The binder covered a surface of the HicB-like antitoxin domain from Lactobacillaceae made up of two strands, their adjoining loops and one face of a helix. All structures and outcomes described here were computed, and none was tested by experiment.

Target sequence: MRLVSYSAVFDDILNEPGHYTVTFPDVPGAITDGDSFAAAIFNAQTALGLMLYDQTTLPAVTAQRDIEAANPGKLVTTVAVDLEAAQTQVQVVSVKKNTRIPADIAKQAEAEGINFSAVLTAALKQKLEQEH

Starting sequence of the 85-residue minibinder: GEEEGIERRVYYIEDDGEEFRVEVEIDERSGIATVVARLVDDEGDDVYMVIFPVNIRDSRRRRERLIRLGIEEAIEELKKRLRRR

In the starting model, N55 on the binder's fourth strand made a backbone hydrogen bond with target I31. Binder I32, F52 and P53 lay against L50 and M51 of the target helix, and the binder's own helix crossed target I31, T32 and D33. Each mutant was compared with the parent sequence, the best design up to that point. All mutations were in the binder.

## Mutant R62→N

R62, in the binder helix, formed salt bridges with target D33 and D35, hydrogen-bonded to H19 and rested on N15. The calculation favored R62→N, which became the parent sequence. The binder shifted, and the asparagine only grazed target N15, H19 and D33. These contacts did not explain the gain, although a shorter side chain may have let the helix settle more comfortably.

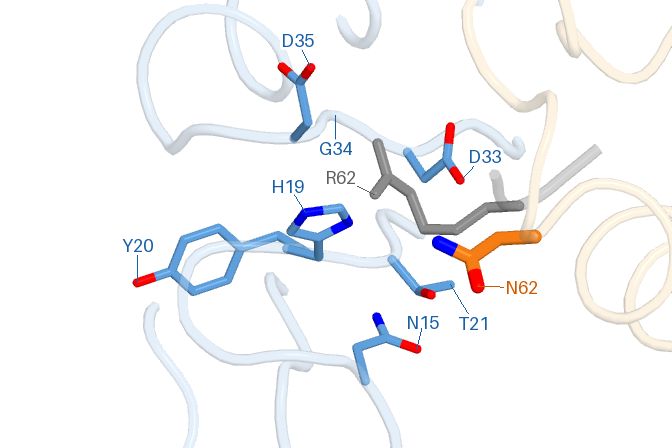
R62→N near target H19, D33 and D35, with the old side chain gray, the new one orange and target residues blue. Only one of the repeated predictions is pictured each time, with dashes for its possible hydrogen bonds; the text goes by what most predictions agree on, which may be fewer bonds.

## Mutant S30→R + R65→Y

Loop residue S30 had no consistent target contact, while R65 in the helix touched target L14, hydrogen-bonded to N15 and paired with D11. The double mutant was a better predicted binder and was carried forward. In the shifted complex, Y65 lay on target T21 and R30 still had no regular partner. Aromatic packing against the strand may have helped, but neither mutation was tested alone.

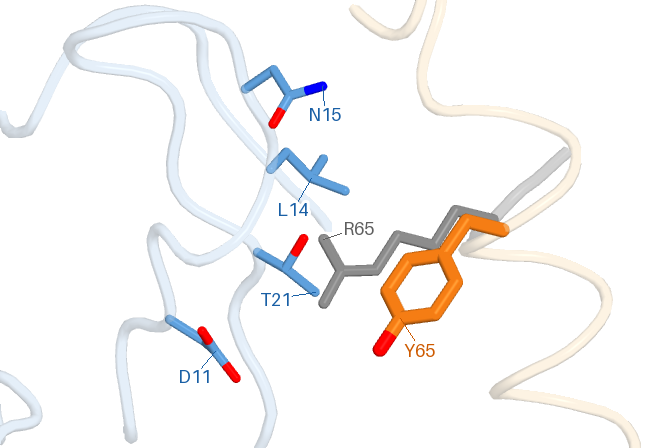
R65→Y with target D11, L14, N15 and T21.

## Mutant L66→T

L66 extended from the binder helix across target I31, T32 and D33. Threonine here was predicted to destabilize the complex severely. The binder moved, and T66 kept T32 and hydrogen-bonded to D33 but lost I31, while binder L69 gained target T21. The new polar bond apparently could not replace leucine's nonpolar coverage of the strand.

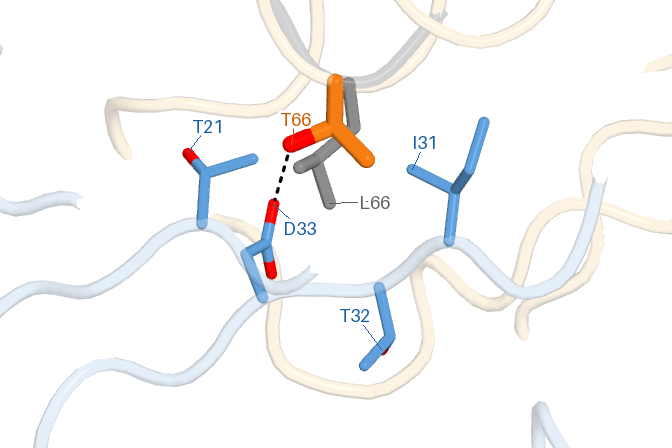
L66→T with target I31, T32 and D33, the parent overlaid on the mutant's pose.

## Mutant E73→L

Farther along the helix, E73 hydrogen-bonded to the backbone of target G29 and leaned on I31. The calculation was indifferent to E73→L, and the parent sequence was retained. Leucine kept I31 but lost the hydrogen bond, and the repositioned binder reached target K96 and K97 through R38 and D46. Gains and losses may have cancelled.

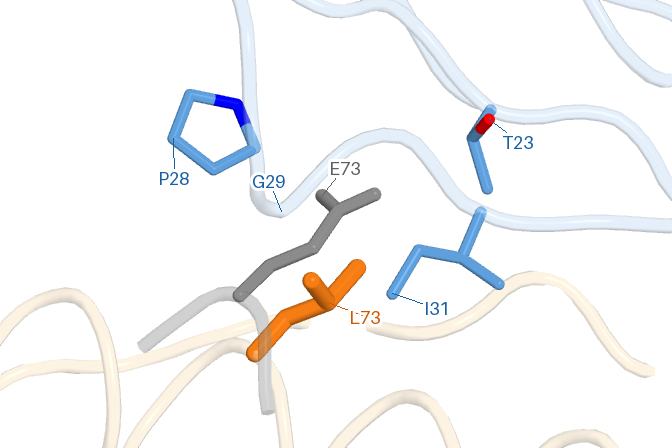
E73→L with target P28, G29 and I31.

## Mutant D58→R

D58, in the loop before the binder helix, hydrogen-bonded to target N43. The arginine mutant was a poorer predicted binder. The pose changed and R58 scarcely reached N43, suggesting that a short hydrogen-bond acceptor suited this spot better than a long, positive side chain.

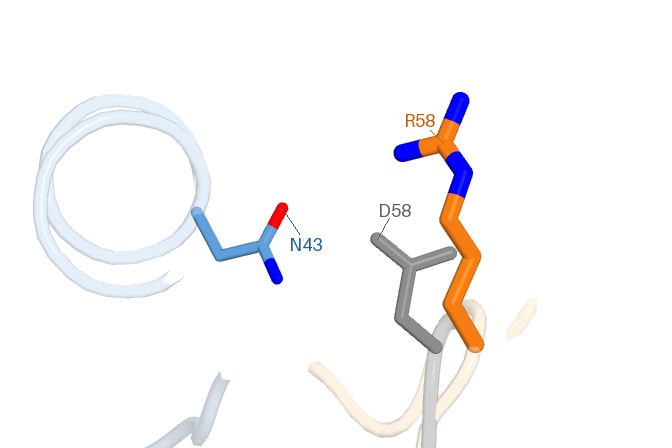
D58→R with target N43, the parent overlaid on the mutant's pose.

## Mutant L69→D

L69 in the binder helix rested on target I31. Aspartate was strongly disfavored by the calculation, and the complex could not be modelled reliably. Placing a charge against the isoleucine probably imposed a cost for shedding water that no partner repaid.

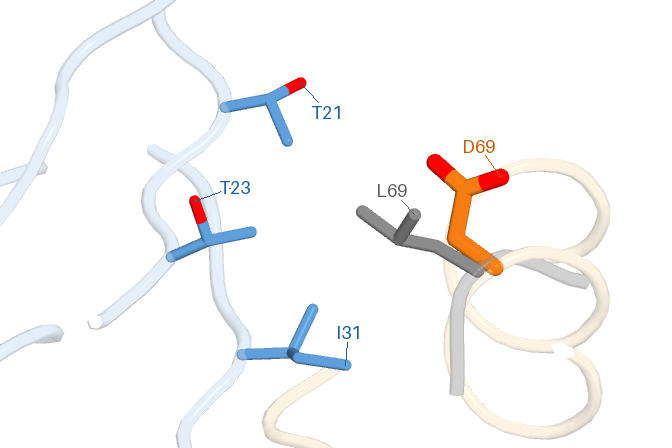
L69→D with target T21, T23 and I31, the mutant overlaid on the parent's pose.

## Mutant E73→W

Tryptophan replaced the glutamate that touched target I31 and bonded to the G29 backbone. Predicted binding fell sharply. The binder shifted, and W73 lay on target T23, F24 and P28 in place of both original partners. Since leucine had been tolerated without the hydrogen bond, the ring's bulk was the likelier problem.

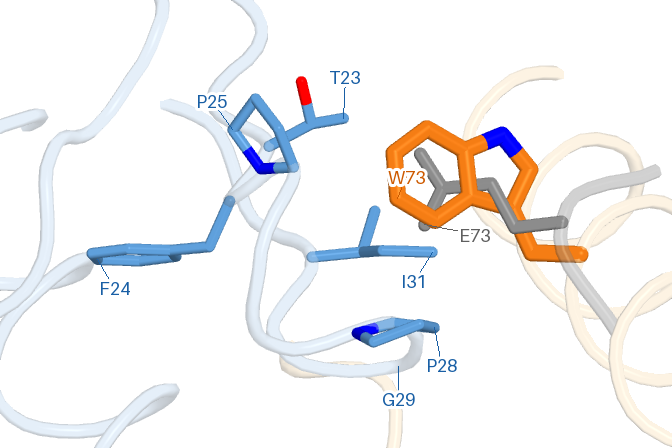
E73→W with target T23, F24, P28, G29 and I31.

## Mutant L69→M

Methionine took the place of the helix leucine lying on target I31. The mutation was predicted to leave the stability of the complex about the same and was not kept. M69 settled on target T21 instead. Unlike aspartate, a flexible nonpolar chain seemed able to find comparable packing nearby.

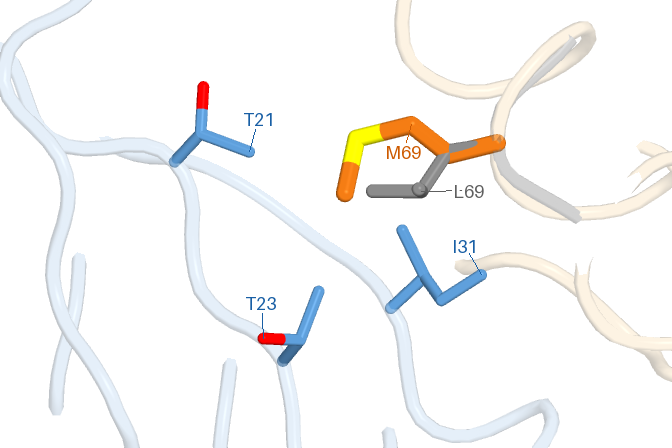
L69→M with target T21, T23 and I31, the parent overlaid on the mutant's pose.

## Mutant E73→Q

This mutation exchanged acid for amide at the position contacting target G29 and I31. It was predicted to stabilize the complex and joined the parent sequence. Although the pose shifted, Q73 kept both the backbone hydrogen bond and the packing. Glutamine plausibly preserved the bond without bringing a charge against I31, whereas leucine had given up charge and bond together.

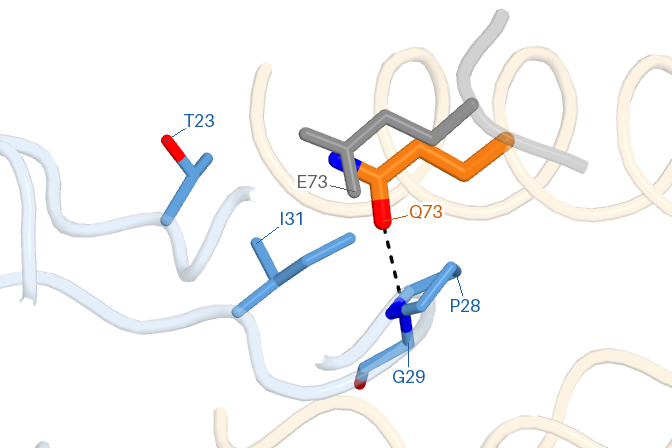
E73→Q with target P28, G29 and I31.

## Mutant S59→H

The small loop residue S59 hydrogen-bonded to target D33. The calculation disfavored histidine in its place. H59 touched target H19 and D33 and bonded to D35, and binder N62 also gained contact with D33. The added contacts did not account for the decline; the lost serine bond may have mattered more.

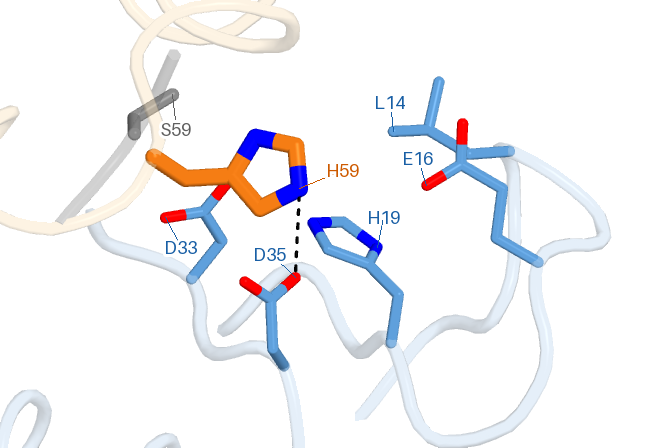
S59→H with target H19, D33 and D35.

## Mutant L66→A

L66→A shortened the helix side chain spanning target I31, T32 and D33. The result was a much poorer predicted binder. Alanine had no consistent contact, and as the binder moved, its I32 lost target L50 and its N55 lost target N43 and A47. Leucine therefore seemed to help position the wider interface.

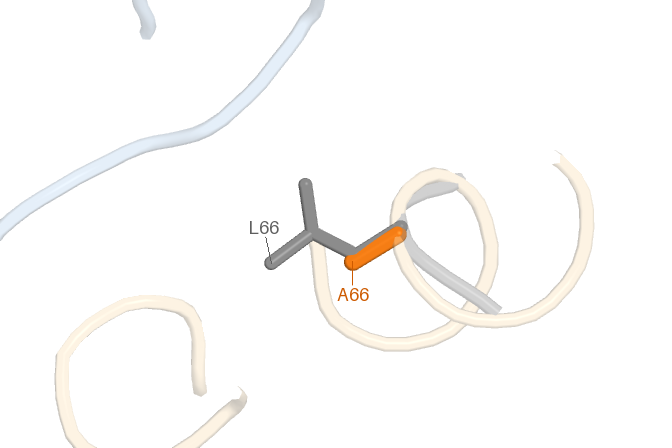
L66→A, the parent overlaid on the mutant's pose, with no target residues drawn.

## Mutant L66→F + L69→M

In the parent helix, L66 covered target I31, T32 and D33, and L69 now touched T23 as well as I31. The pair of mutations was heavily disfavored by the calculation, which found no dependable binding arrangement. Because L69→M alone had been neutral in an earlier parent, crowding by F66 was the likelier cause, though a joint effect remained possible.

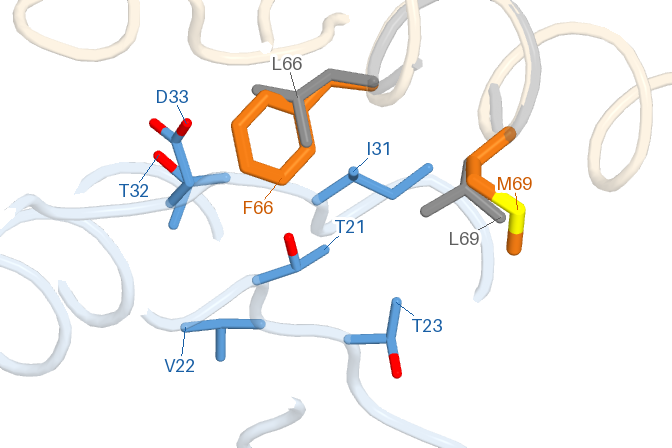
L66→F + L69→M with target T23, I31, T32 and D33, the mutant overlaid on the parent's pose.

## Mutant L69→F + Q73→V

Both helix residues touched target I31, with L69 also on T23 and Q73 bonded to the G29 backbone. Changing them together was predicted to destabilize the complex greatly, and its geometry became uncertain. Phenylalanine may have been too bulky, and valine's side chain cannot hydrogen-bond, but the two effects could not be separated.

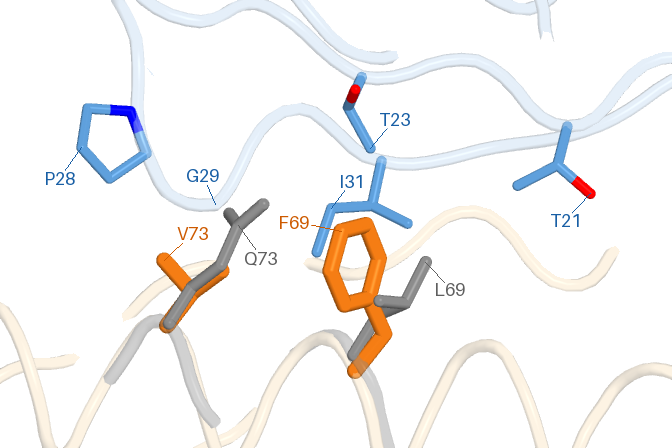
L69→F + Q73→V with target T23, G29 and I31, the mutant overlaid on the parent's pose.

## Mutant L66→K

Lysine replaced the leucine lying across target I31, T32 and D33. This mutant was a far poorer predicted binder. K66 kept all three contacts and added a salt bridge to D33, but the binder shifted, and its N55 lost hydrogen bonds to target T32 and N43 and packing on A47. Reaching the same residues was apparently insufficient without leucine's shape and nonpolar character.

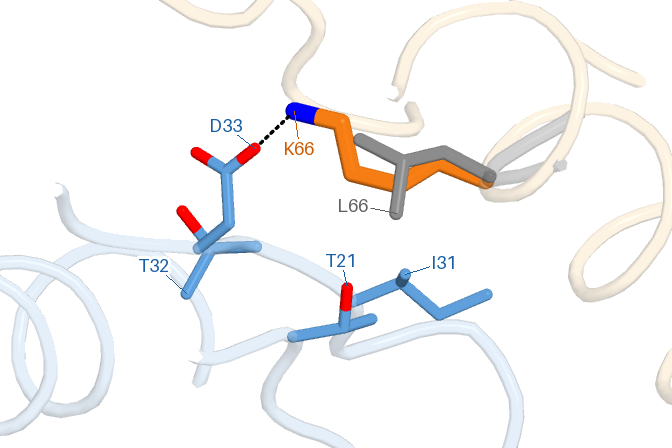
L66→K with target I31, T32 and D33, the parent overlaid on the mutant's pose.

## Mutant F52→Y + S59→K

F52, on the fourth strand, sat against target P28, G29 and M51, while loop residue S59 bonded to D33. The calculation strongly disfavored the combination. In the altered pose, Y52 kept the ring's contacts, K59 had no lasting partner, and binder N55 gained target L50. Losing the D33 bond may have hurt, as with H59, but a cost from tyrosine's hydroxyl could not be excluded.

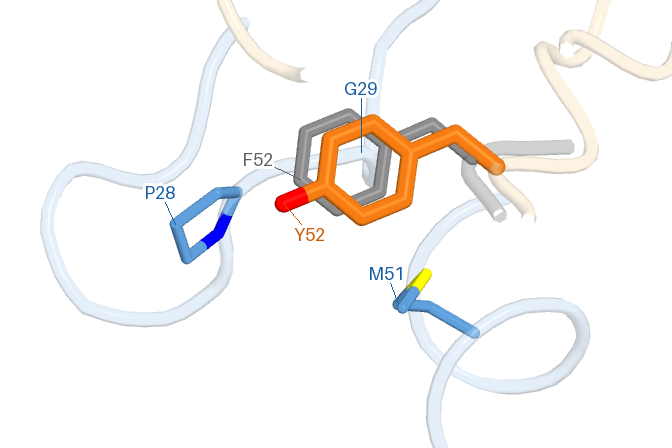
F52→Y with target P28, G29 and M51.

## Mutant N62→L

By this stage, N62 in the helix touched target H19 and hydrogen-bonded to T21. Leucine made a comparable predicted binder, so asparagine stayed. The binder shifted, bringing L62 onto target I13, L14 and D33, R30 onto V93, and L66 onto T21. New packing probably offset the lost hydrogen bond.

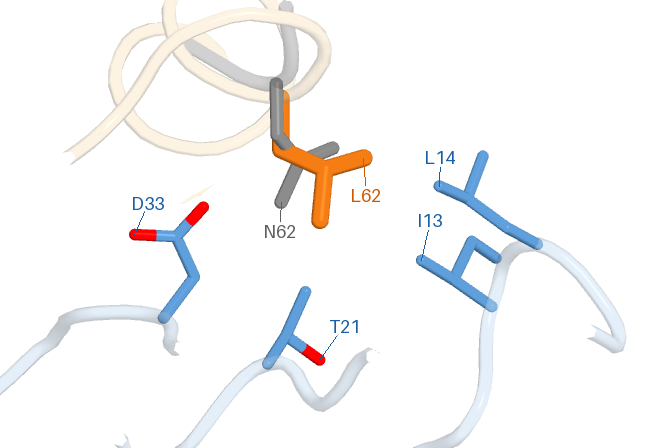
N62→L with target I13, L14, T21 and D33, the parent overlaid on the mutant's pose.

## Mutant R30→Q + F52→M

Loop residue R30 only brushed target V92, whereas strand residue F52 contacted P28, G29 and M51. Together the mutations were predicted to destabilize the complex. Q30 had no regular contact, and M52 retained P28 and G29 but lost M51. Reduced coverage of the target helix was a plausible cause, although neither change was isolated.

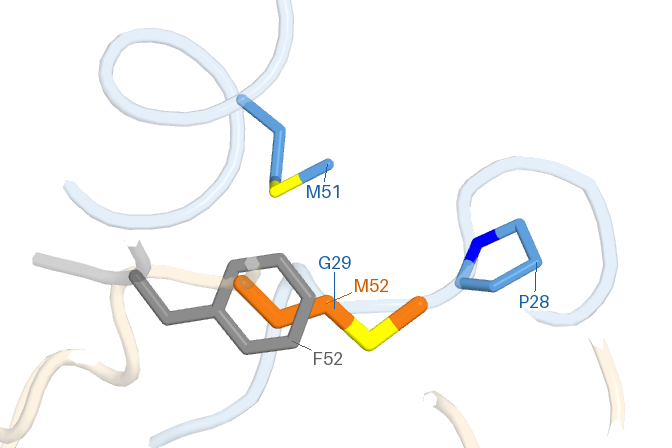
F52→M with target P28, G29 and M51.

## Mutant F52→V + N62→H

F52 bridged target P28, G29 and M51, and N62 touched H19 while bonding to T21. The double mutant was a much poorer predicted binder. V52 reached only G29, and H62 lay on target L14, E16 and H19, bonding to E16 instead of T21. Binder D46 and M49 gained target K97 and V95. The lost aromatic packing may have been costly, but histidine could also have contributed.

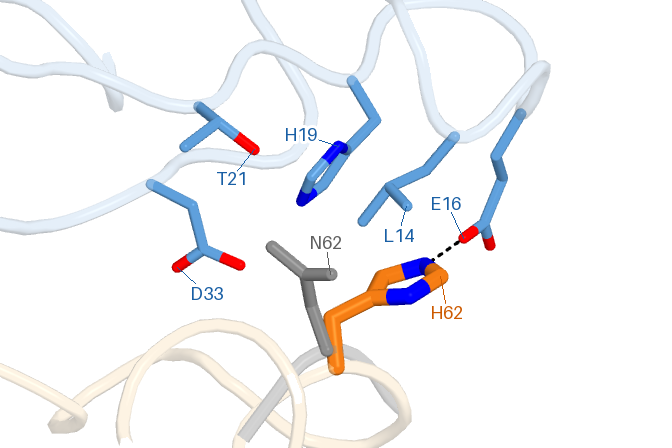
N62→H with target L14, E16, H19 and T21.

## The final design and what the target wants

The best design carried S30→R + R62→N + R65→Y + E73→Q. It was a far better predicted binder than the starting sequence, and its interface was modelled with confidence.

Final sequence: GEEEGIERRVYYIEDDGEEFRVEVEIDERRGIATVVARLVDDEGDDVYMVIFPVNIRDSRRNREYLIRLGIEQAIEELKKRLRRR

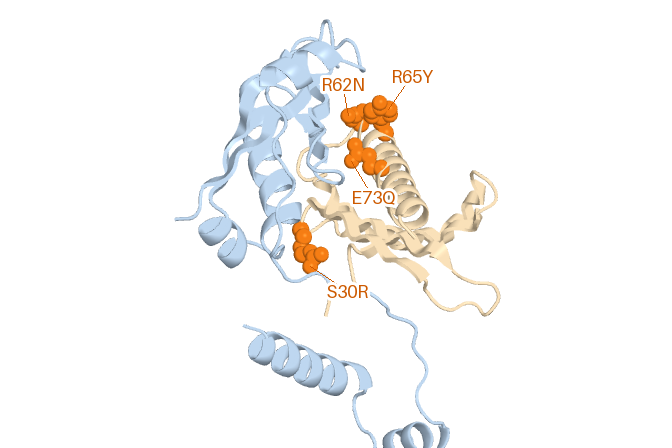
The final complex, with the target pale blue, the binder pale orange and side chains that differ from the start as orange spheres.

The predictions favored nonpolar side chains of moderate size over the target strand around I31. Binder position 66 needed leucine among the residues tried, while 69 accepted leucine or methionine. Position 73 did best with glutamine, which bonded to the target G29 backbone without carrying a charge. Binder N55 paired with the same strand, and I32, F52 and P53 covered target L50 and M51. Phenylalanine remained the preferred choice at 52, although its replacements were tested only alongside other mutations.

At the polar edge, the calculation preferred the short binder residues D58 and S59, bonded to target N43 and D33. Position 62 accepted asparagine or leucine, and Y65 on target T21 was favored together with R30. The changes to avoid, according to the predictions, were smaller side chains at 66, lysine at 66 or aspartate at 69, larger residues at 58 and 59, tryptophan at 73, and probably aromatic rings at 66 and 69. A salt bridge to the target's aspartates did not by itself make a better predicted binder.